# Minibinder variants against TsaE

The target was tRNA threonylcarbamoyladenosine biosynthesis protein TsaE from Candidatus Endolissoclinum faulkneri.

Target sequence: MLKYVLLDNLNATQNLASFLAKRATIGMAILLKGSLGAGKTELSRAFVRAWLNEPNAEVPSPSFTMVQFYESTRGTVCHCDLYYLSNPGQIDGLGLEEAFDESIVLVEWPDQLGMHIPFNRLELTLEVCDSCEWRIANLIPYGTWINHFSDLNKLFLDF

Starting binder: HMTKEEIEALIKKNKKFLEAREWKLEIYLENGADSENKKVKAITKKIRESKKRLAELYEELKKV

Computed backbone of the complex, before any changes:
Amino acid sequence: MLKYVLLDNLNATQNLASFLAKRATIGMAILLKGSLGAGKTELSRAFVRAWLNEPNAEVPSPSFTMVQFYESTRGTVCHCDLYYLSNPGQIDGLGLEEAFDESIVLVEWPDQLGMHIPFNRLELTLEVCDSCEWRIANLIPYGTWINHFSDLNKLFLDF
Amino acid sequence: HMTKEEIEALIKKNKKFLEAREWKLEIYLENGADSENKKVKAITKKIRESKKRLAELYEELKKV
């Protein structure tokens, strides 16, 4: 059982994103759960920047476009935000089946996926402290993700 | 004026944060930090505050 990871400083989200980007491979998905303002988009941007090794890359929110692709020699990241999904049938038009197989897919608001939830996924839930800007992350791995968290404690060694 | 449900949600959330802080402290100590380390002192203070807050929330729950 994975523990709750404390995100208690300005770099913590970036450190978690880098940790994940070092371990991610094509065919993996990260499903980002949490309330509005929980930091899902911040984590997604940090992941894309770490994946590309471009700390200043522009990573616009895909809330209105729903899907954005970032290509590199390491492979492609698909950043997907389903917040504004109005019709479950719209999922079929987004090309996610191909994306899940051919790229690393970050999905914000993944409950909207329904039966399209991929098996090879990390479920990442962000919660915000009531009285501060600190967060905790809960990580539930499936598929090949399961083998990548034996050294999760290394996140805390960068304090 | 908090409902039972609101108090229970706060207790659940505070337990998650306490567990996260305690695990981080454990990792510091396993990697050679001692009681004089500034980060150990800071997180130990937060753990104490979290336990006190949980005790207060449990007392509020008894009143509802």

All structures and effects on binding described here were computed predictions, not measurements.

## Glu19Asp and Ala20Ser

In the binder's first helix, Glu19 lay against target Tyr4, and Ala20 against target Tyr4 and Leu6. Replacing both was predicted to weaken binding sharply. The variant could not be placed reliably, though a shorter acid and an added hydroxyl may have suited this largely nonpolar patch poorly.

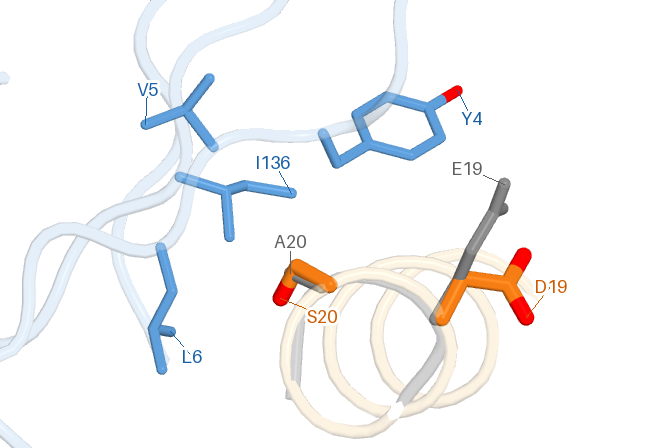
Glu19Asp and Ala20Ser overlaid on the earlier pose near target Tyr4 and Leu6, with old side chains gray, new ones orange and target residues blue. Throughout, dashed lines are the polar contacts of just the one model drawn; a bond that most other predictions lack is treated as absent in the text.

## Ala20Ile and Lys39Asn

Ala20 was replaced along with Lys39, a second-helix residue that grazed target Phe159. Predicted binding weakened, and no dependable pose emerged. Branched isoleucine may have been too bulky beside target Tyr4 and Leu6.

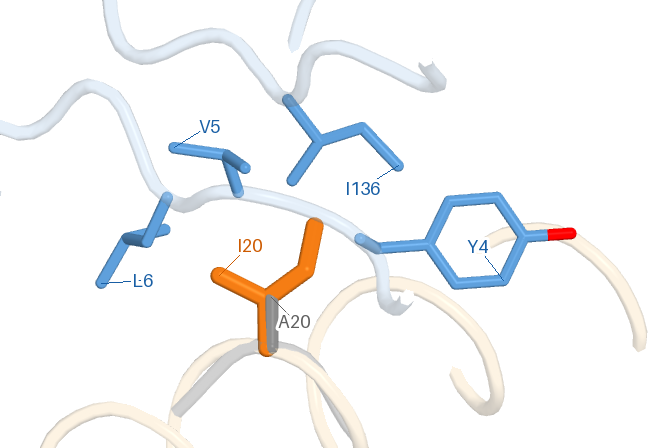
Ala20Ile overlaid on the earlier pose near target Tyr4 and Leu6.

## Ala20Leu and Lys39Tyr

The same binder positions, facing target Tyr4, Leu6 and Phe159, took leucine and tyrosine. This pair was predicted to weaken binding greatly, leaving the placement uncertain and the starting design in place. Crowding at position 20 was again plausible, although Tyr39 could have contributed.

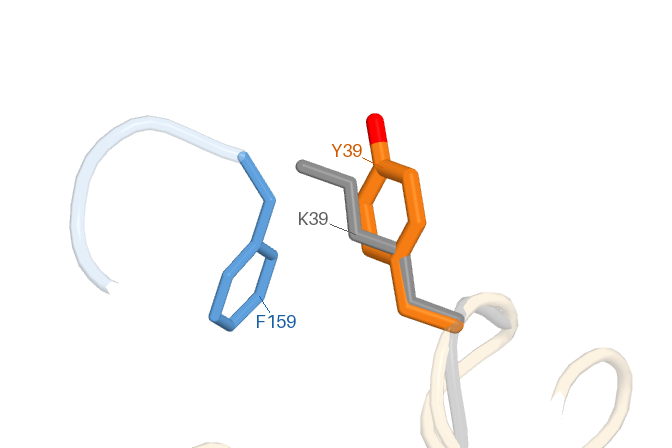
Lys39Tyr overlaid on the earlier pose beside target Phe159.

## Lys24Arg and Ala42Gln

Binder Lys24 formed a salt bridge with target Asp8 and touched Phe156, while Ala42, in the second helix, had no lasting contact. The replacements were predicted to strengthen binding, and this variant became the working design.

Arg24 kept lysine's contacts and also reached target Leu6, hydrogen-bonding to its backbone. Gln42 and binder Phe17 both gained contact with target Trp134. Arginine's broad guanidinium group probably helped by serving an acid and a backbone carbonyl at once, though Gln42 may have shared the credit.

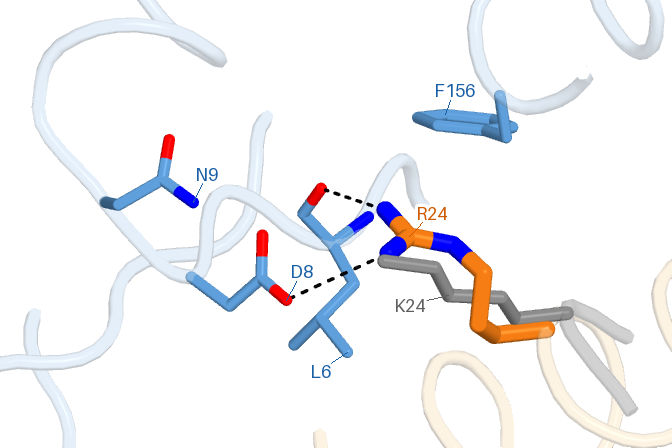
Lys24Arg with target Leu6, Asp8 and Phe156.

## Arg24Phe and Ile27Met

Binder Arg24 linked target Leu6, Asp8 and Phe156, and Ile27, a turn further along, rested on target Asn153, Phe156 and Leu157. Binding was predicted to be much weaker after the replacements. No reliable pose was found, but phenylalanine could supply neither arginine's charge nor its side-chain hydrogen bonds.

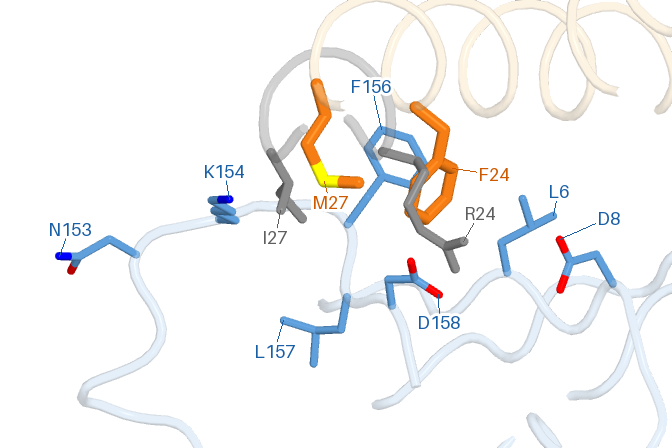
Arg24Phe and Ile27Met near target Asp8, Asn153 and Phe156.

## Tyr28Phe and Lys39Arg

In the working design, binder Tyr28 and Lys39 both touched target Phe159, and Lys39 paired with target Asp158. The variant was predicted to weaken binding. Phe28 held no steady contact, and Arg39 paired with target Asp8 instead. Losing hold of the target's C-terminus may have outweighed the new salt bridge.

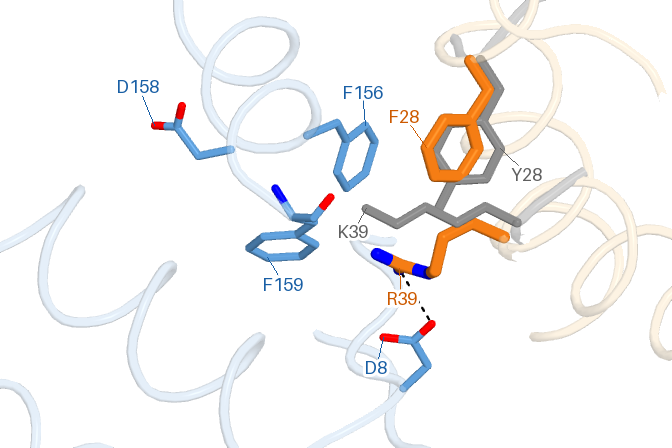
Tyr28Phe and Lys39Arg with target Asp8, Asp158 and Phe159.

## Leu10Val and Asn31Arg

Toward opposite ends of the binder's first helix, Leu10 touched target Asp130 and Asn31 touched target Leu157. Replacing them lowered predicted binding strength. Arg31 added a hydrogen bond to the backbone of target Asn153, but the shorter Val10 lost Asp130, as did binder Asn14. The loosened hold on that loop possibly cost more than Arg31 gained.

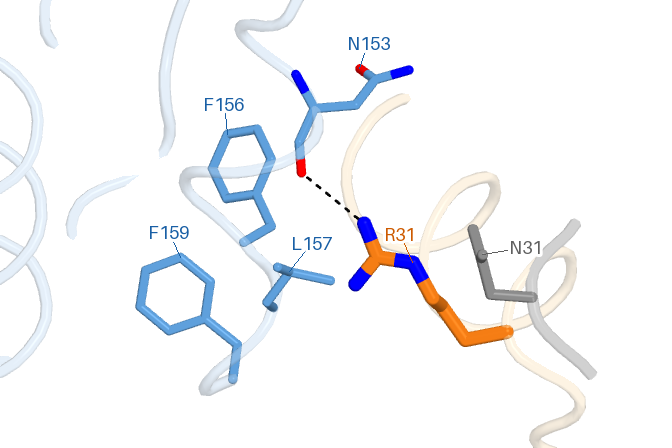
Asn31Arg with target Asn153 and Leu157.

## Ala20Glu and Lys46Glu

Acids replaced binder Ala20, beside target Tyr4 and Leu6, and second-helix Lys46, which lay on target Trp134. A large weakening was predicted, with no trustworthy pose. Glu20 presumably brought bulk and charge into a tight spot, and added negative charge may have been unwelcome on this acidic target face.

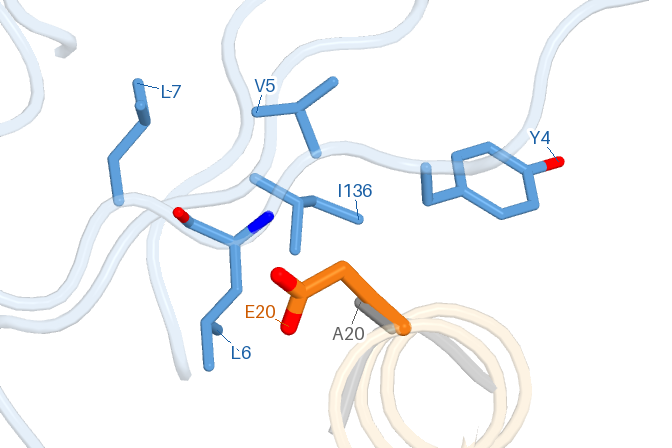
Ala20Glu overlaid on the earlier pose near target Tyr4, Leu6 and Ile136.

## Glu19Trp and Ile27Phe

Binder Glu19 touched only target Tyr4, while Ile27 met target Asn153, Phe156 and Leu157. The aromatic pair was predicted to strengthen binding greatly and was carried into the working design.

Trp19 spread across target Leu2, Lys3 and Tyr4, and binder Trp23 traded target Lys3, Tyr4 and Val5 for Leu2. Phe27 kept isoleucine's partners. The larger rings probably buried more nonpolar surface, although their separate contributions were not resolved.

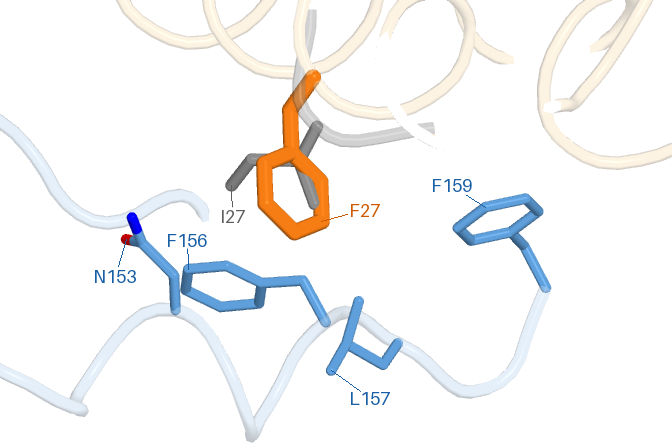
Ile27Phe with target Asn153, Phe156 and Leu157.

## Lys13Asp and Lys16Gln

Binder Lys13 hydrogen-bonded to the backbone of target Val128. Lys16 lay along target Tyr4 and Ile136 and formed a salt bridge with Glu127. Replacing both weakened predicted binding severely, and the pose became uncertain. Glutamine could not form that salt bridge, and Asp13 may have been repelled by target Glu127 and Asp130.

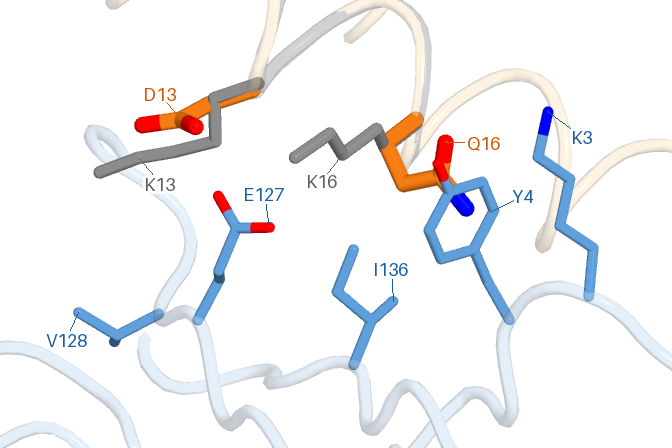
Lys13Asp and Lys16Gln overlaid on the earlier pose near target Glu127 and Val128.

## Phe27Tyr and Tyr28Gly

Binder Phe27 covered target Asn153, Phe156 and Leu157, and Tyr28 leaned on target Phe159. This variant was predicted to bind far more weakly. Tyr27 lost Leu157, Gly28 scarcely reached Phe159, and binder Arg24 lost its polar links to target Leu6 and Asp8. Glycine may have both removed packing and loosened the helix.

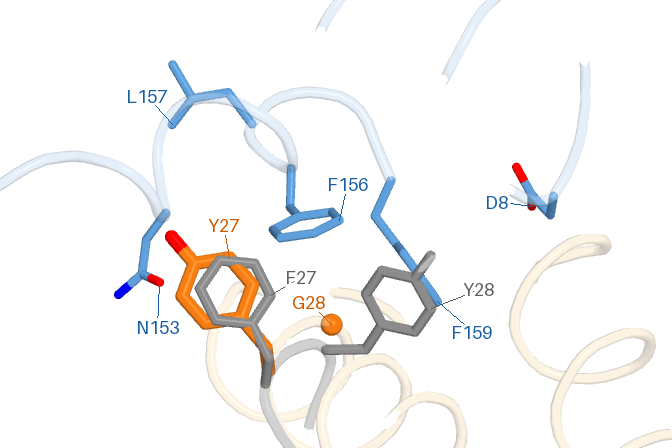
Phe27Tyr and Tyr28Gly with target Phe156, Leu157 and Phe159.

## Arg21Leu and Arg24Ala

Binder Arg21 stretched over target Leu6 and Trp134, near Arg24 and its bonds to target Leu6 and Asp8. Removing both arginines was predicted to weaken binding substantially. Leu21 touched target Trp134 and Ile136, while Ala24 only brushed Phe156. The binder shifted, and its Lys13 and Lys16 lost their polar links, suggesting that one or both arginines had held it in register.

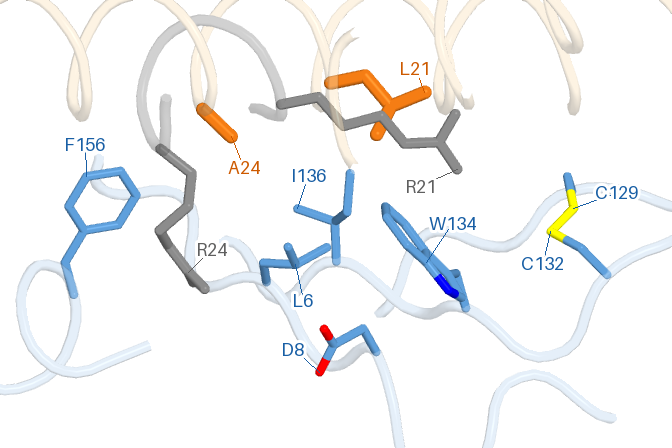
Arg21Leu and Arg24Ala with target Leu6, Asp8 and Trp134.

## Phe17Leu and Arg21Leu

Binder Phe17 sat against target Glu127 to Cys129 and Trp134 to Ile136, with Arg21 alongside on target Leu6 and Trp134. Predicted binding fell steeply with leucine at both positions. Leu17 retained only Cys129 and Ile136, and Leu21 hardly met Leu6 or Trp134. Leucine seemed too small to cover this broad surface.

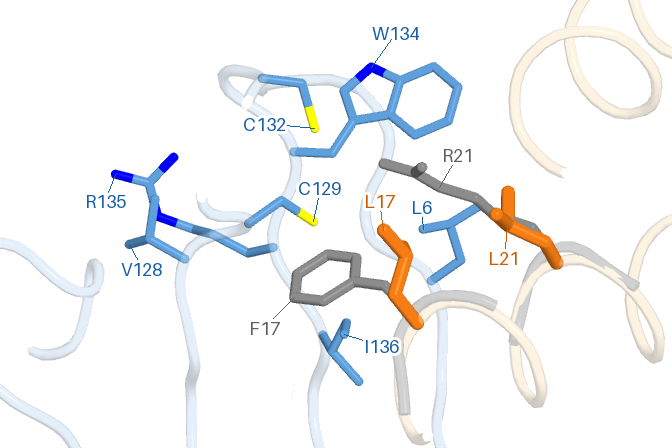
Phe17Leu and Arg21Leu with target Leu6, Cys129, Trp134 and Ile136.

## Lys16Arg and Arg21Tyr

Binder Lys16 contacted target Tyr4, Glu127 and Ile136, and Arg21 contacted target Leu6 and Trp134. Together the replacements were predicted to strengthen binding, giving a new working design.

Arg16 kept Tyr4 and the Glu127 salt bridge, and Tyr21 kept both of arginine's partners. Binder Lys13 gained a salt bridge with target Asp130, while Leu10 and Asn14 let go of it. A flat ring may have fitted Leu6 and Trp134 better, but the contacts did not clearly explain the gain.

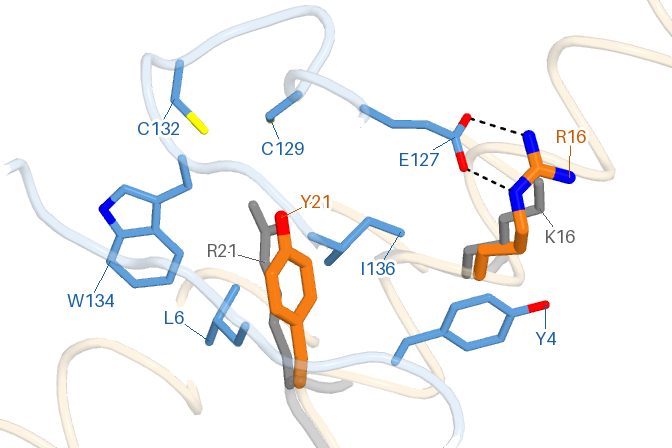
Lys16Arg and Arg21Tyr with target Tyr4, Leu6, Glu127 and Trp134.

## Trp23Phe and Arg24Ala

Binder Trp23 spanned target Leu2, Asn153 and Phe156, beside Arg24 on target Leu6, Asp8 and Phe156. Shrinking both was predicted to weaken binding markedly. Phe23 lost Asn153, Ala24 kept only a nonpolar contact with Leu6, and binder Tyr28, Asn31 and Ala33 lost target Phe159. As with the earlier Ala24 variant, the missing arginine was a likely contributor.

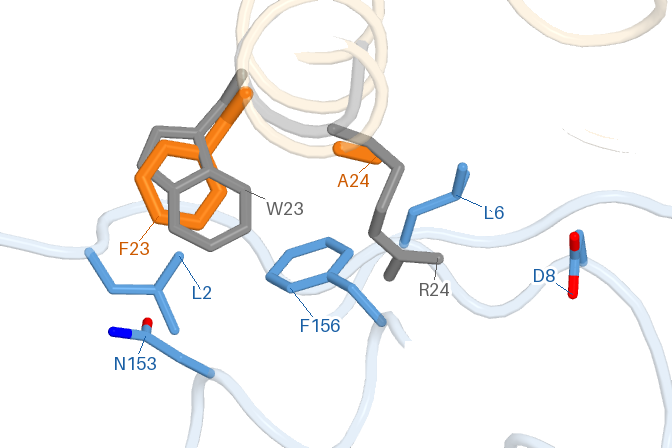
Trp23Phe and Arg24Ala with target Leu2, Leu6, Asp8 and Phe156.

## Arg16Lys and Ala33Lys

Binder Arg16, on target Tyr4 and Glu127, reverted to lysine, and Ala33, in the loop between the helices, was replaced where it touched target Phe159. The prediction was weaker binding. Lys16 kept the salt bridge and regained target Ile136, but Lys33 found no steady partner and binder Phe27 lost target Asn153 and Leu157. This hinted at trouble near the loop.

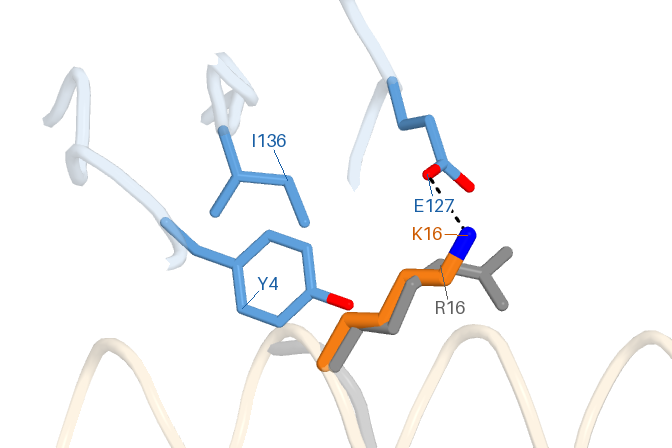
Arg16Lys with target Tyr4, Glu127 and Ile136.

## Arg24Lys and Phe27Trp

Binder Arg24, bonded to target Leu6 and Asp8, shared target Phe156 with Phe27, which also touched Asn153 and Leu157. The replacements were predicted to weaken binding. Lys24 merely rested on Leu6, and Trp27 kept only Leu157. Since lysine had reached Asp8 in the starting design, the bulkier indole may have displaced this end of the helix.

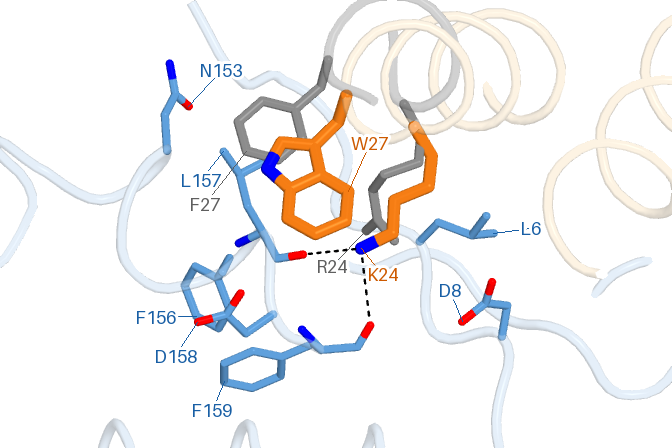
Arg24Lys and Phe27Trp with target Leu6, Asp8, Phe156 and Leu157.

## Tyr21Leu and Ala33Phe

Binder Tyr21 lay on target Leu6 and Trp134, and loop residue Ala33 on target Phe159. Much weaker binding was predicted for this pair. Leu21 kept the same partners, perhaps covering them less fully, while Phe33 left Phe159 and only skimmed target Leu157. Every Leu21 variant had fared poorly, though always with a second replacement.

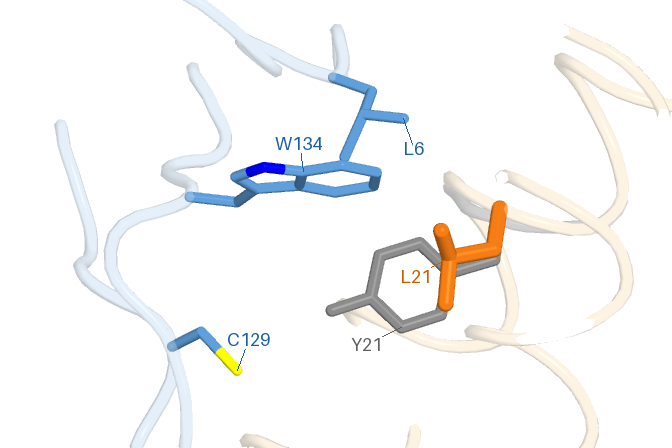
Tyr21Leu with target Leu6 and Trp134.

## Arg16Val and Asn31Ile

Binder Arg16 touched target Tyr4 and paired with Glu127, while Asn31 met target Leu157 and Phe159. The replacements were predicted to weaken binding drastically, and no credible pose remained. Valine, like glutamine earlier, lacked the charge to pair with Glu127, which was one likely cause.

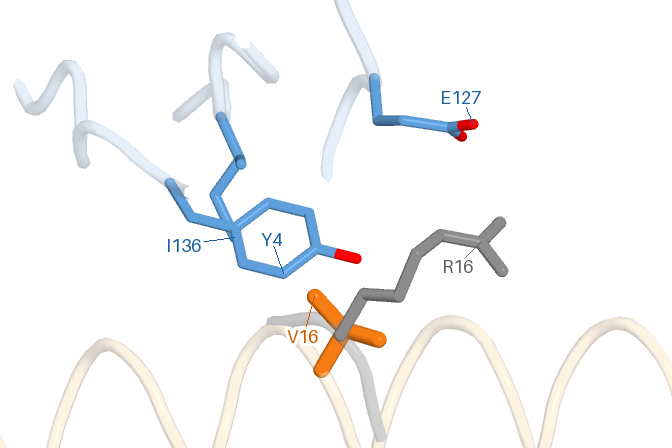
Arg16Val near target Tyr4, Glu127 and Ile136.

## The final design

The best design carried Lys16Arg, Glu19Trp, Arg21Tyr, Lys24Arg, Ile27Phe and Ala42Gln. It was predicted to bind far more strongly than the starting design, with a confidently modelled interface.

Final binder: HMTKEEIEALIKKNKRFLWAYEWRLEFYLENGADSENKKVKQITKKIRESKKRLAELYEELKKV

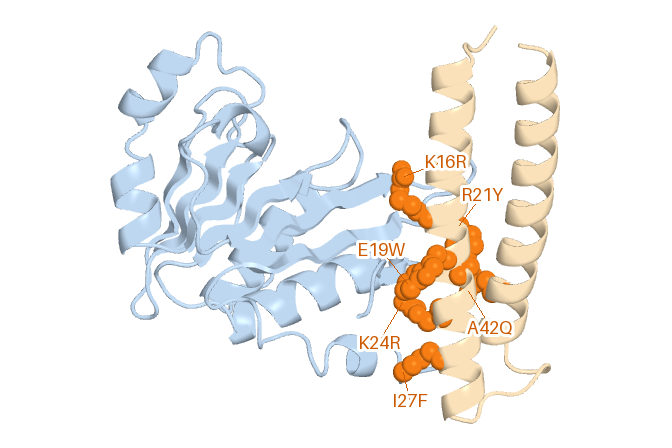
The final complex, with the target pale blue, the binder pale orange and side chains that differ from the start as orange spheres.

## What the predictions favored for TsaE

Because replacements came in pairs, each preference was an inference. The binder's first helix carried most of the interface, and the predictions favored positive side chains facing the target's acids: Lys13 at Asp130 and the Val128 backbone, arginine or lysine at 16 for Glu127, and Arg24 at Asp8 and the Leu6 backbone.

They also favored aromatic binder residues: Phe17 across target Val128, Cys129 and Ile136, Trp19 over Leu2 to Tyr4, Tyr21 on Leu6 and Trp134, and Trp23 and Phe27 around Asn153 and Phe156. Binder Tyr28, Asn31, Ala33 and Lys39 held target Phe159, while Gln42, Ile43 and Lys46 covered target Trp134.

On the binder, the predictions argued for keeping alanine at 20 and 33. They argued against acids at 13 or 46, uncharged residues at 16 or 24, leucine at 17 or 21, glycine at 28, and rings larger than phenylalanine at 27.